An aspartate sits on a helix of this HEPN domain-containing protein from Thermus, offering its carboxylate to hydrogen-bond donors beside a proline-bearing loop. That surface was the site for a 67-residue minibinder with three helices.

Target sequence: MPREATDPLAWLVRAKSSLARARAGRISPEVLWEEPCFDAQQAAEKALKALLVALGIPFPKTHDLERLLELIRPRIPVPLELEALVRLNPFAVASRYPGDLPEATEEDWREALALAERAVAWVEEVLKSSRG

Starting binder: QLLSVSSAAALLFYLAMSGDAKEKDIRTAVLSLKEKATEEKFYKYVDMAYKYFPEDQKKIVLKYANQ

This is the structural model for those sequences.
């Protein structure tokens, strides 16, 4: 079993990697806004998983950020602004099924990135304060 | 806190497929579409997603669609 699956800091490194990709936005005109939005969802997901590992809480293989937050809430308070993380869940679906949905926009990206930034920052703060 | 048409439609469909959506999130998605989408697109997306909601949640969708 890889050591990083049980190491909160390894998850956090991966979260920050995804966040960096999300910050880059559309790196060329051919990139759709849904791509950096997916990266934002991945950053938040990995950050929440880092926290769950640190808390010793098992979690299913899921992209559902609300499910991950439900596991966290009994142990530590979740900041109010992160209650909106569920809005990122659709970006984890590789296809935009049903296929007639409108494309993600620059504004969608800005909102997704802001939420991901807050999620990663919050988890970092919690992990630092739990030294012990 | 209204979502764009794109985000609201995506969220509404995701919530329909999840089976355990919270009422507040259904409300946000439906009302965002009602405010920002054309009437034609609003009904298209709501009708498409409605079919996938569990029966107990279909009433919630209609509640906000009819406001």
């Amino acid at each position: 079993m890889p050591r990083e699956a049980t190491d909160p800091l390894a998850w956090l490194v991966r979260a920050k990697s995804s966040l960096a990709r999300a910050r880059a936005g559309r790196i060329s005109p051919e990139v759709l806004w849904e791509e950096p939005c997916f990266d934002a969802q991945q950053a938040a997901e990995k950050a929440l998983k880092a926290l769950l590992v640190a808390l010793g809480i098992p979690f299913p293989k899921t992209h559902d950020l609300e499910r991950l937050l439900e596991l966290i809430r009994p142990r530590i308070p979740v900041p109010l602004e992160l209650e909106a993380l569920v809005r990122l869940n659709p970006f984890a679906v590789a296809s935009r099924y049903p296929g007639d949905l409108p494309e993600a926009t620059e504004e969608d990206w800005r909102e997704a990135l802001a939420l991901a930034e807050r999620a990663v920052a919050w988890v970092e703060e919690v992990l630092k304060s739990s030294r012990g | 806190q209204l979502l764009s048409v794109s985000s609201a439609a995506a969220l509404l469909f995701y919530l329909a497929m999840s089976g355990d959506a919270k009422e507040k999130d259904i409300r946000t998605a439906v009302l965002s579409l009602k405010e920002k989408a054309t009437e034609e697109k609003f009904y298209k997306y709501v009708d498409m997603a409605y079919k996938y909601f569990p029966e107990d949640q279909k009433k919630i969708v209609l509640k906000y669609a009819n406001q």

The binder's first helix lay across target P90 and the loop from Y97 to P102, with the aspartate, D108, near its beginning. All structures and outcomes here were computed by a model, so they are plausible but untested.

Each variant was made from, and compared with, the best design so far, called the template. Edited residues always belong to the binder, and the partners they touch to the target.

## V5M

V5, just before the first helix, only grazed target P102. With methionine there, predicted binding was essentially unchanged, and the template kept its valine. The longer side chain did reach P102, but that contact apparently added little.

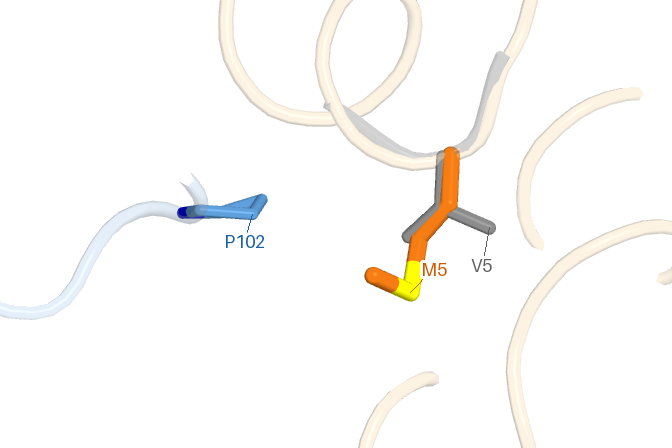
V5M beside target P102, with the old side chain gray, the new one orange and target residues blue. Each close-up shows one of several predicted models, with close polar atoms joined by dashes; the text counts only contacts that most of the models share.

## A9E and Y52F

A9 rested against target P102, while Y52 had no lasting partner. Together the edits were expected to reduce affinity sharply. The model could not place the binder reliably. A carboxylate crowded against proline was a plausible cause, though Y52F may have contributed.

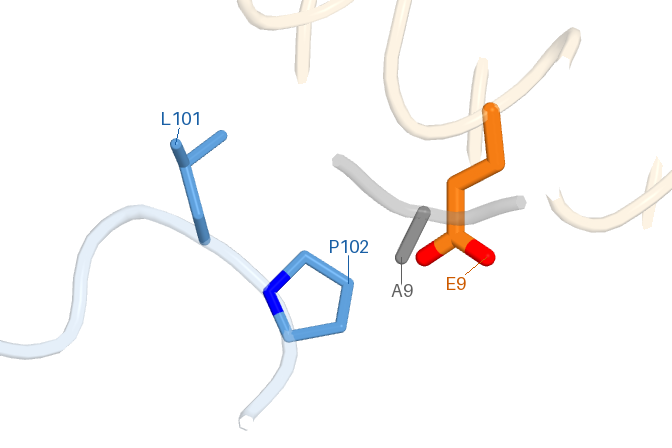
A9E with target L101 and P102.

## Q1Y

The binder's first residue, Q1, brushed target R87. The tyrosine variant was predicted to bind more weakly. Its ring lay against R87, a closer contact than before, so the contacts did not explain the loss.

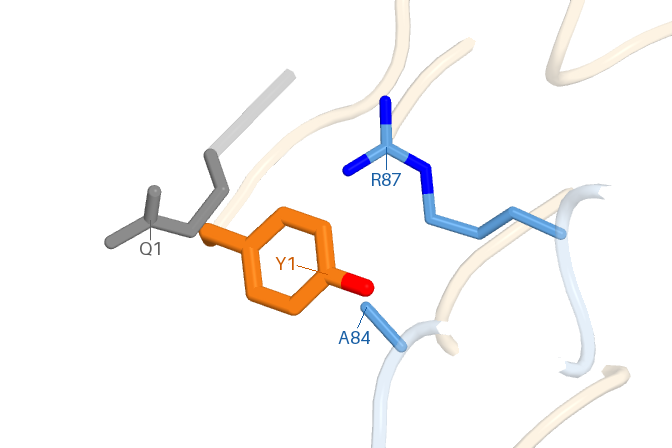
Q1Y near target A84 and R87.

## S6G

S6 touched target P102 and hydrogen-bonded to D108. With glycine, the modelled interface deteriorated badly, leaving no dependable pose. Glycine has no hydroxyl to offer D108 and also loosens helices, and either could have mattered.

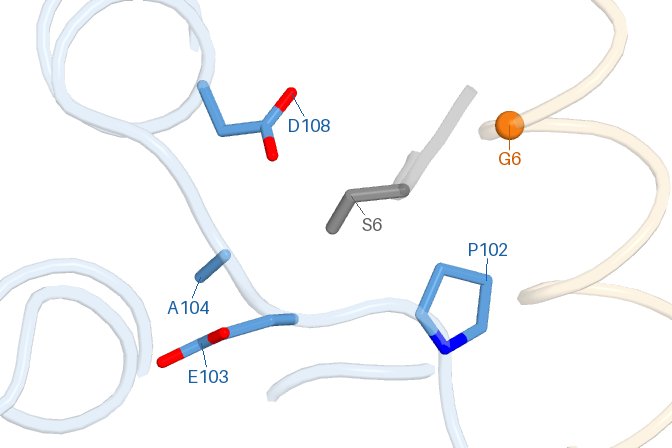
S6G with target P102, E103, A104 and D108.

## S6W and Y45L

This variant replaced the same D108-bonded serine along with Y45, which met target P102 from the third helix. By the model, it was far less likely to bind. No clear placement emerged. Tryptophan may have been too bulky for the serine's space, but its effect could not be separated from losing the tyrosine.

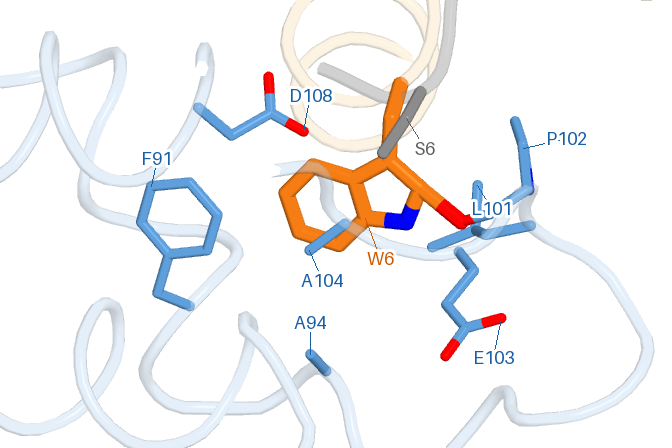
S6W among target residues including F91, P102 and D108.

## S6K and S7R

Both S6 and S7 hydrogen-bonded to target D108, and S6 also touched P102. Making them basic was expected to reduce affinity, and the binder's position became uncertain. Although their charges complement aspartate, these long side chains probably could not reproduce the serines' close-range geometry.

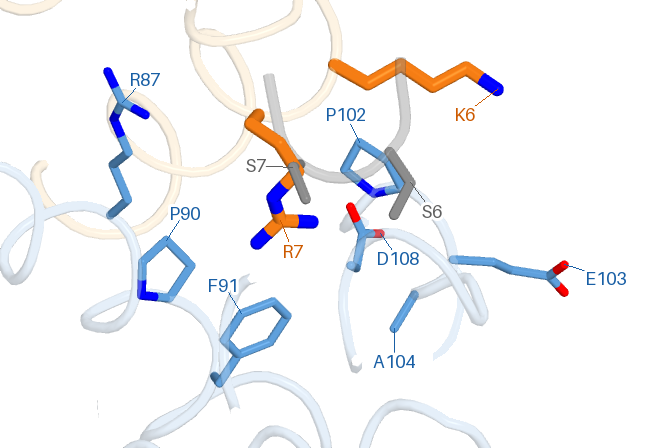
S6K and S7R with target residues including R87, P102 and D108.

## Y14F

Y14 lay against target N89, P90 and V93 and hydrogen-bonded to N89. The phenylalanine variant was predicted to bind much more weakly and had no settled pose. Since only the hydroxyl was removed, the bond to N89 was probably an important anchor.

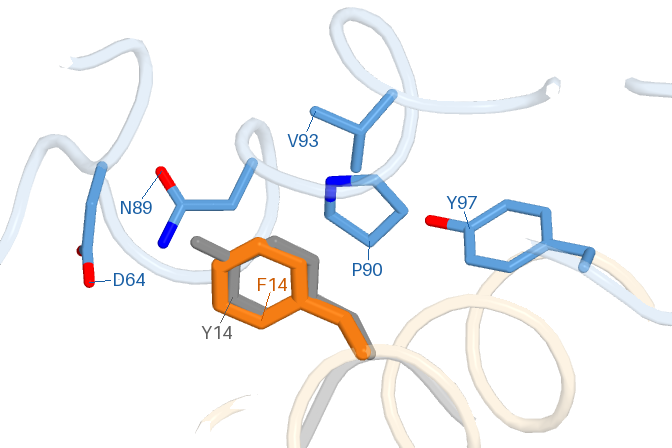
Y14F with target D64, N89, P90, V93 and Y97.

## K22Q

K22, in a binder loop, formed a salt bridge with target E66 while sitting near the like charge of R73. Glutamine made binding less likely, by the model. The resulting arrangement was unclear, but the salt bridge seemed worth more than any relief from repulsion.

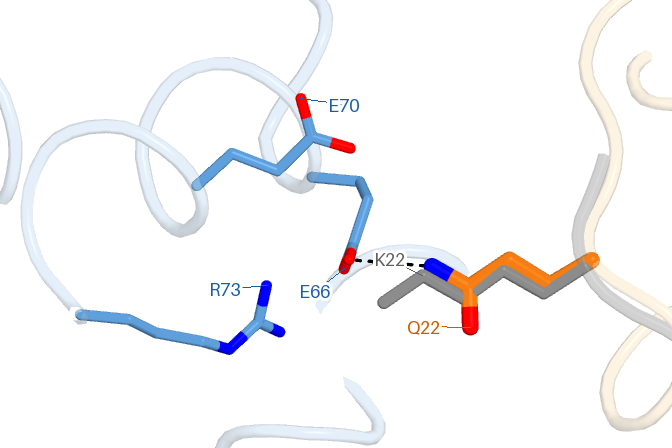
K22Q near target E66, E70 and R73.

## L11F

L11 leaned on target R87 and P90. With phenylalanine the modelled interface improved, and this variant became the template. The ring kept those partners and reached V86, although binder A10 eased away from P90. A broader, flatter side chain presumably covered this patch better.

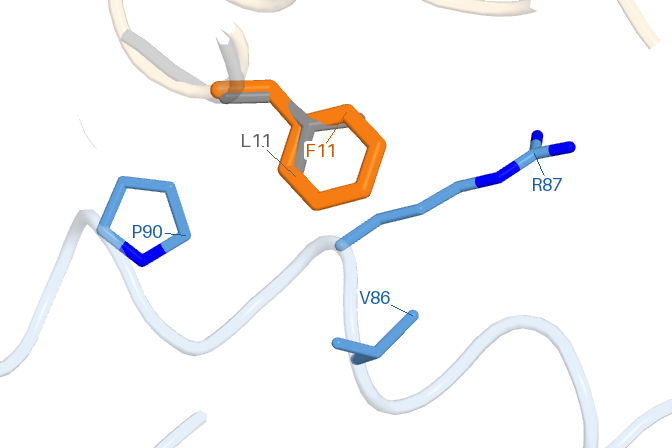
L11F against target V86, R87 and P90.

## F11R

Next, the new F11, touching target V86, R87 and P90, became arginine. Predicted binding weakened greatly, and the model found no convincing placement. Arginine probably gave up the ring's nonpolar fit while bringing positive charge close to R87.

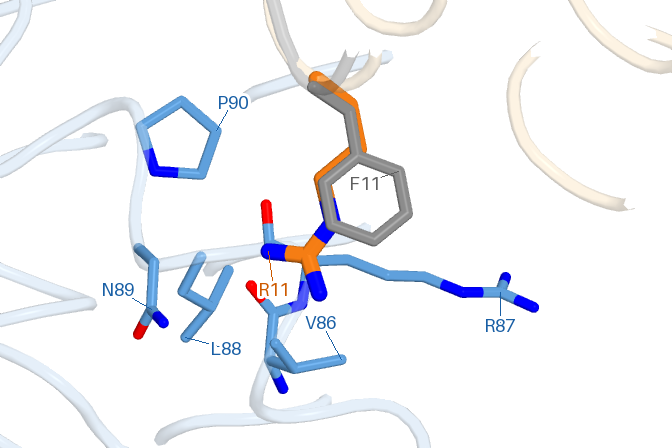
F11R laid onto the template's pose, with target V86 through P90.

## K24N and K44A

K24 made only glancing contact with target E83, whereas K44 formed a salt bridge with D100. This pair of edits was expected to reduce affinity severely. The pose was unresolved. Removing positive charges near target acids was a likely cause, though neither lysine was tested alone.

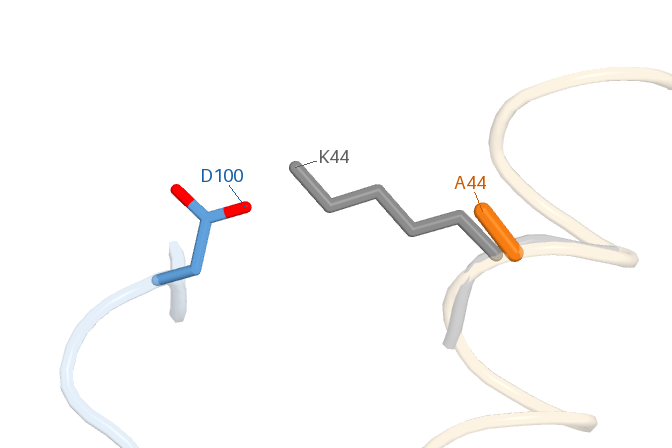
K44A laid onto the template's pose, beside target D100.

## S4V and F11I

S4 hydrogen-bonded to target D108, and F11 covered V86, R87 and P90. The model rated this variant much less likely to bind and could not position it with confidence. Valine lacks serine's hydroxyl and isoleucine lacks the ring's reach, so either edit could have been responsible.

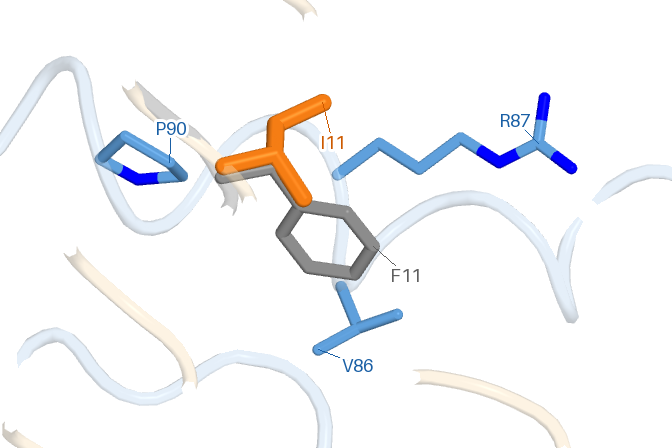
F11I laid onto the template's pose, with target V86, R87 and P90.

## L3M and A9M

L3 sat against target R87, and A9 against P102. With methionine at both positions, the modelled interface deteriorated. M3 kept R87 and M9 added L101, while binder Y14 gained V93 and Y52 gained P98. However, binder K44 no longer nestled against D100, nor Y45 against L101. Extra bulk at position 9 may have displaced the third helix, though L3M could not be excluded.

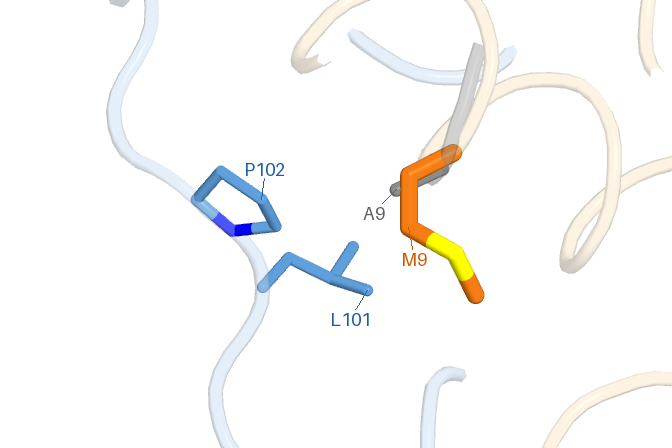
A9M with target L101 and P102.

## D25S and Y45V

D25 skimmed target V86, while Y45 rested on L101 and P102. The variant was predicted to bind far more weakly, with no trustworthy pose. Valine was perhaps too short to replace the tyrosine against the loop, although losing the aspartate may also have counted.

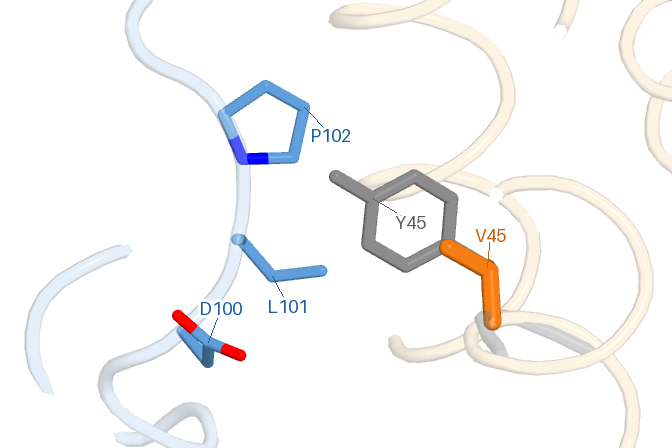
Y45V laid onto the template's pose, near target D100, L101 and P102.

## Y14Q

In this template, Y14 hydrogen-bonded to target N89 and touched N89, P90 and Y97. Glutamine was expected to reduce affinity greatly, and the binder had no well-defined position. Taken with Y14F, this suggested that the site needed both the ring and the hydroxyl at its tip.

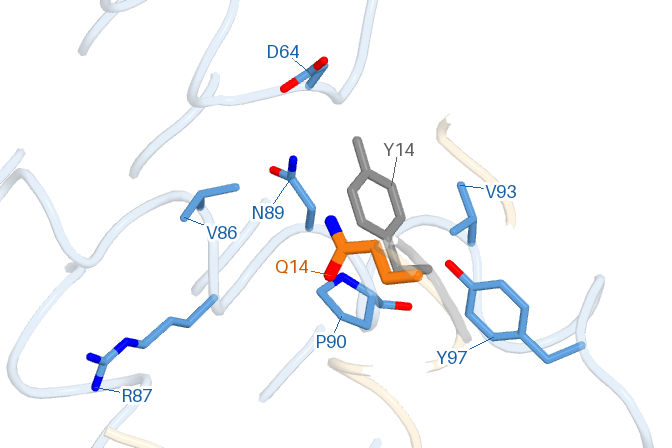
Y14Q laid onto the template's pose, among target residues including N89, P90 and Y97.

## Q1S and F13M

Q1 now hydrogen-bonded to target R87 through the backbone, and F13 contacted P98 and L101. The variant was predicted to bind more tightly, so both edits were carried forward.

S1 added a side-chain hydrogen bond to R87, and M13 reached Y97 as well as the old partners. Binder Y14, M48 and Y52 picked up V93, G99 and P98 respectively, while K44 and Y45 lost their packing with D100 and L101. The gain could have come from the new bond, from flexible methionine following the loop's contour, or from both.

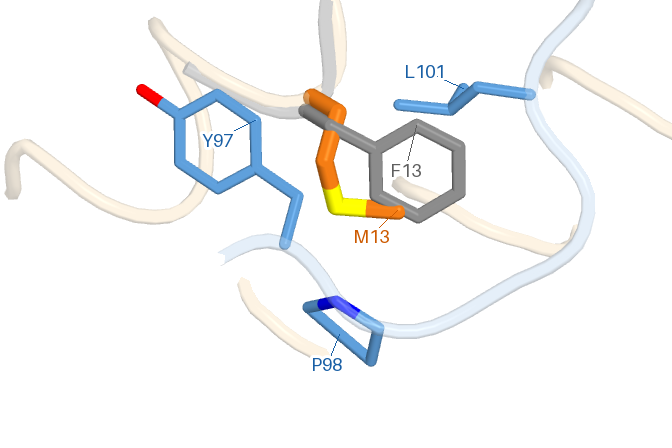
F13M with target Y97, P98 and L101.

## A10L

A10 was only just in reach of target P90, Y97 and L101. Leucine was expected to enhance affinity, and it joined the template. It settled against Y97 and L101, and binder K44 regained close contact with D100. The larger side chain probably filled a nonpolar gap that alanine had left open.

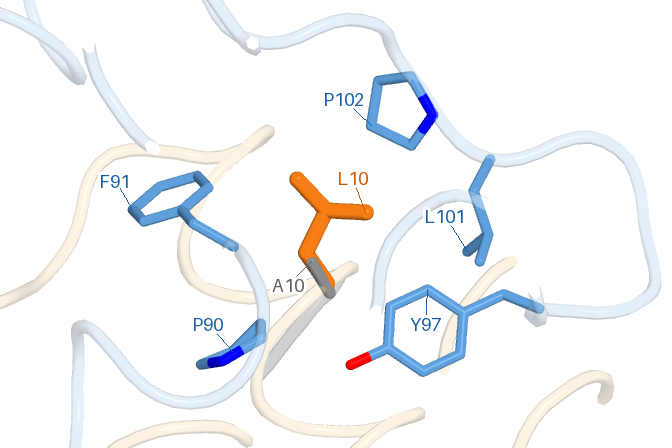
A10L among target P90, F91, Y97, L101 and P102.

## S1E and M48E

S1 held a backbone hydrogen bond to target R87, and M48 lay along G99, D100 and L101. With both turned to glutamate, the design was less likely to bind, by the model. E1 kept the backbone bond, but E48 merely grazed G99, and binder Y14 lost V93. Poorer packing and repulsion from D100 offered a reasonable explanation, though M48E was not tested alone.

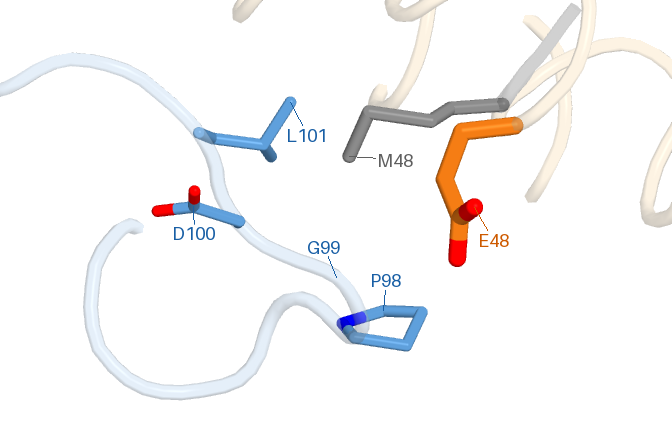
M48E beside target P98, G99, D100 and L101.

## S7G and M17E

S7 hydrogen-bonded to target D108, and M17 touched P98. The modelled interface improved, and both edits were kept. G7 bonded to D108 through its backbone, and E17 lay against Y97. Binder S4 gained E107, while M48 lost G99 and Y52 lost P98. Glycine may have let the helix sit closer to D108, but the benefit could equally have come from E17.

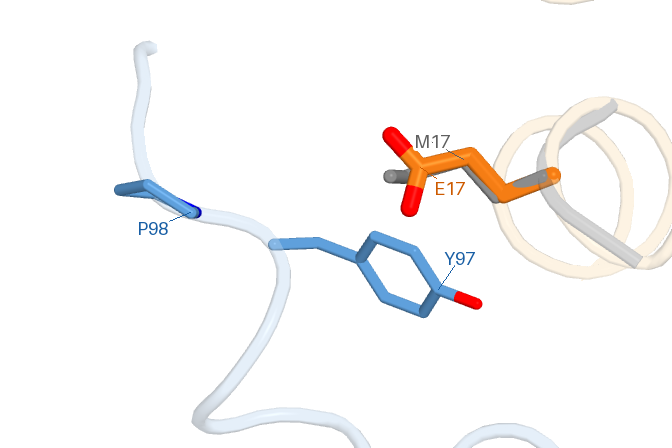
M17E with target Y97 and P98.

## What this target wants

That last variant was the best overall, predicted to bind far more tightly than the start and with a confidently modelled interface. It carried Q1S, S7G, A10L, L11F, F13M and M17E.

Final binder: SLLSVSGAALFLMYLAESGDAKEKDIRTAVLSLKEKATEEKFYKYVDMAYKYFPEDQKKIVLKYANQ

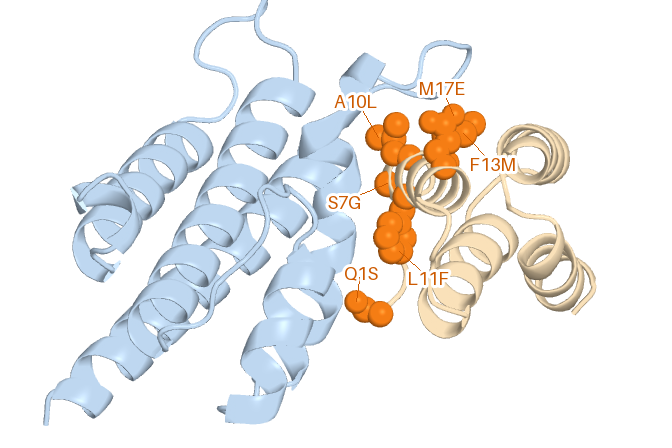
The final complex, with the target pale blue, the binder pale orange and side chains that differ from the start as orange spheres.

The predictions favored small hydrogen-bond donors around target D108: serines at binder positions 4 and 6, with the backbone sufficing at 7. Near target P90, they favored phenylalanine at 11 and tyrosine at 14, its hydroxyl available to N89. The target loop from Y97 to P102 suited largely nonpolar contacts from binder A9, L10, M13, Y45 and M48. Around these, binder K22, K24 and K44 paired with target E66 and E70, E83, and D100 respectively.

The predictions argued most directly against removing the hydroxyl at 6 or 14, trading the ring at 11 or 14 for a charged or polar chain, and neutralizing K22. On the weaker evidence of paired edits, they also discouraged long side chains beside target D108, bulk or charge at 9, a short residue at 45 and an acid at 48.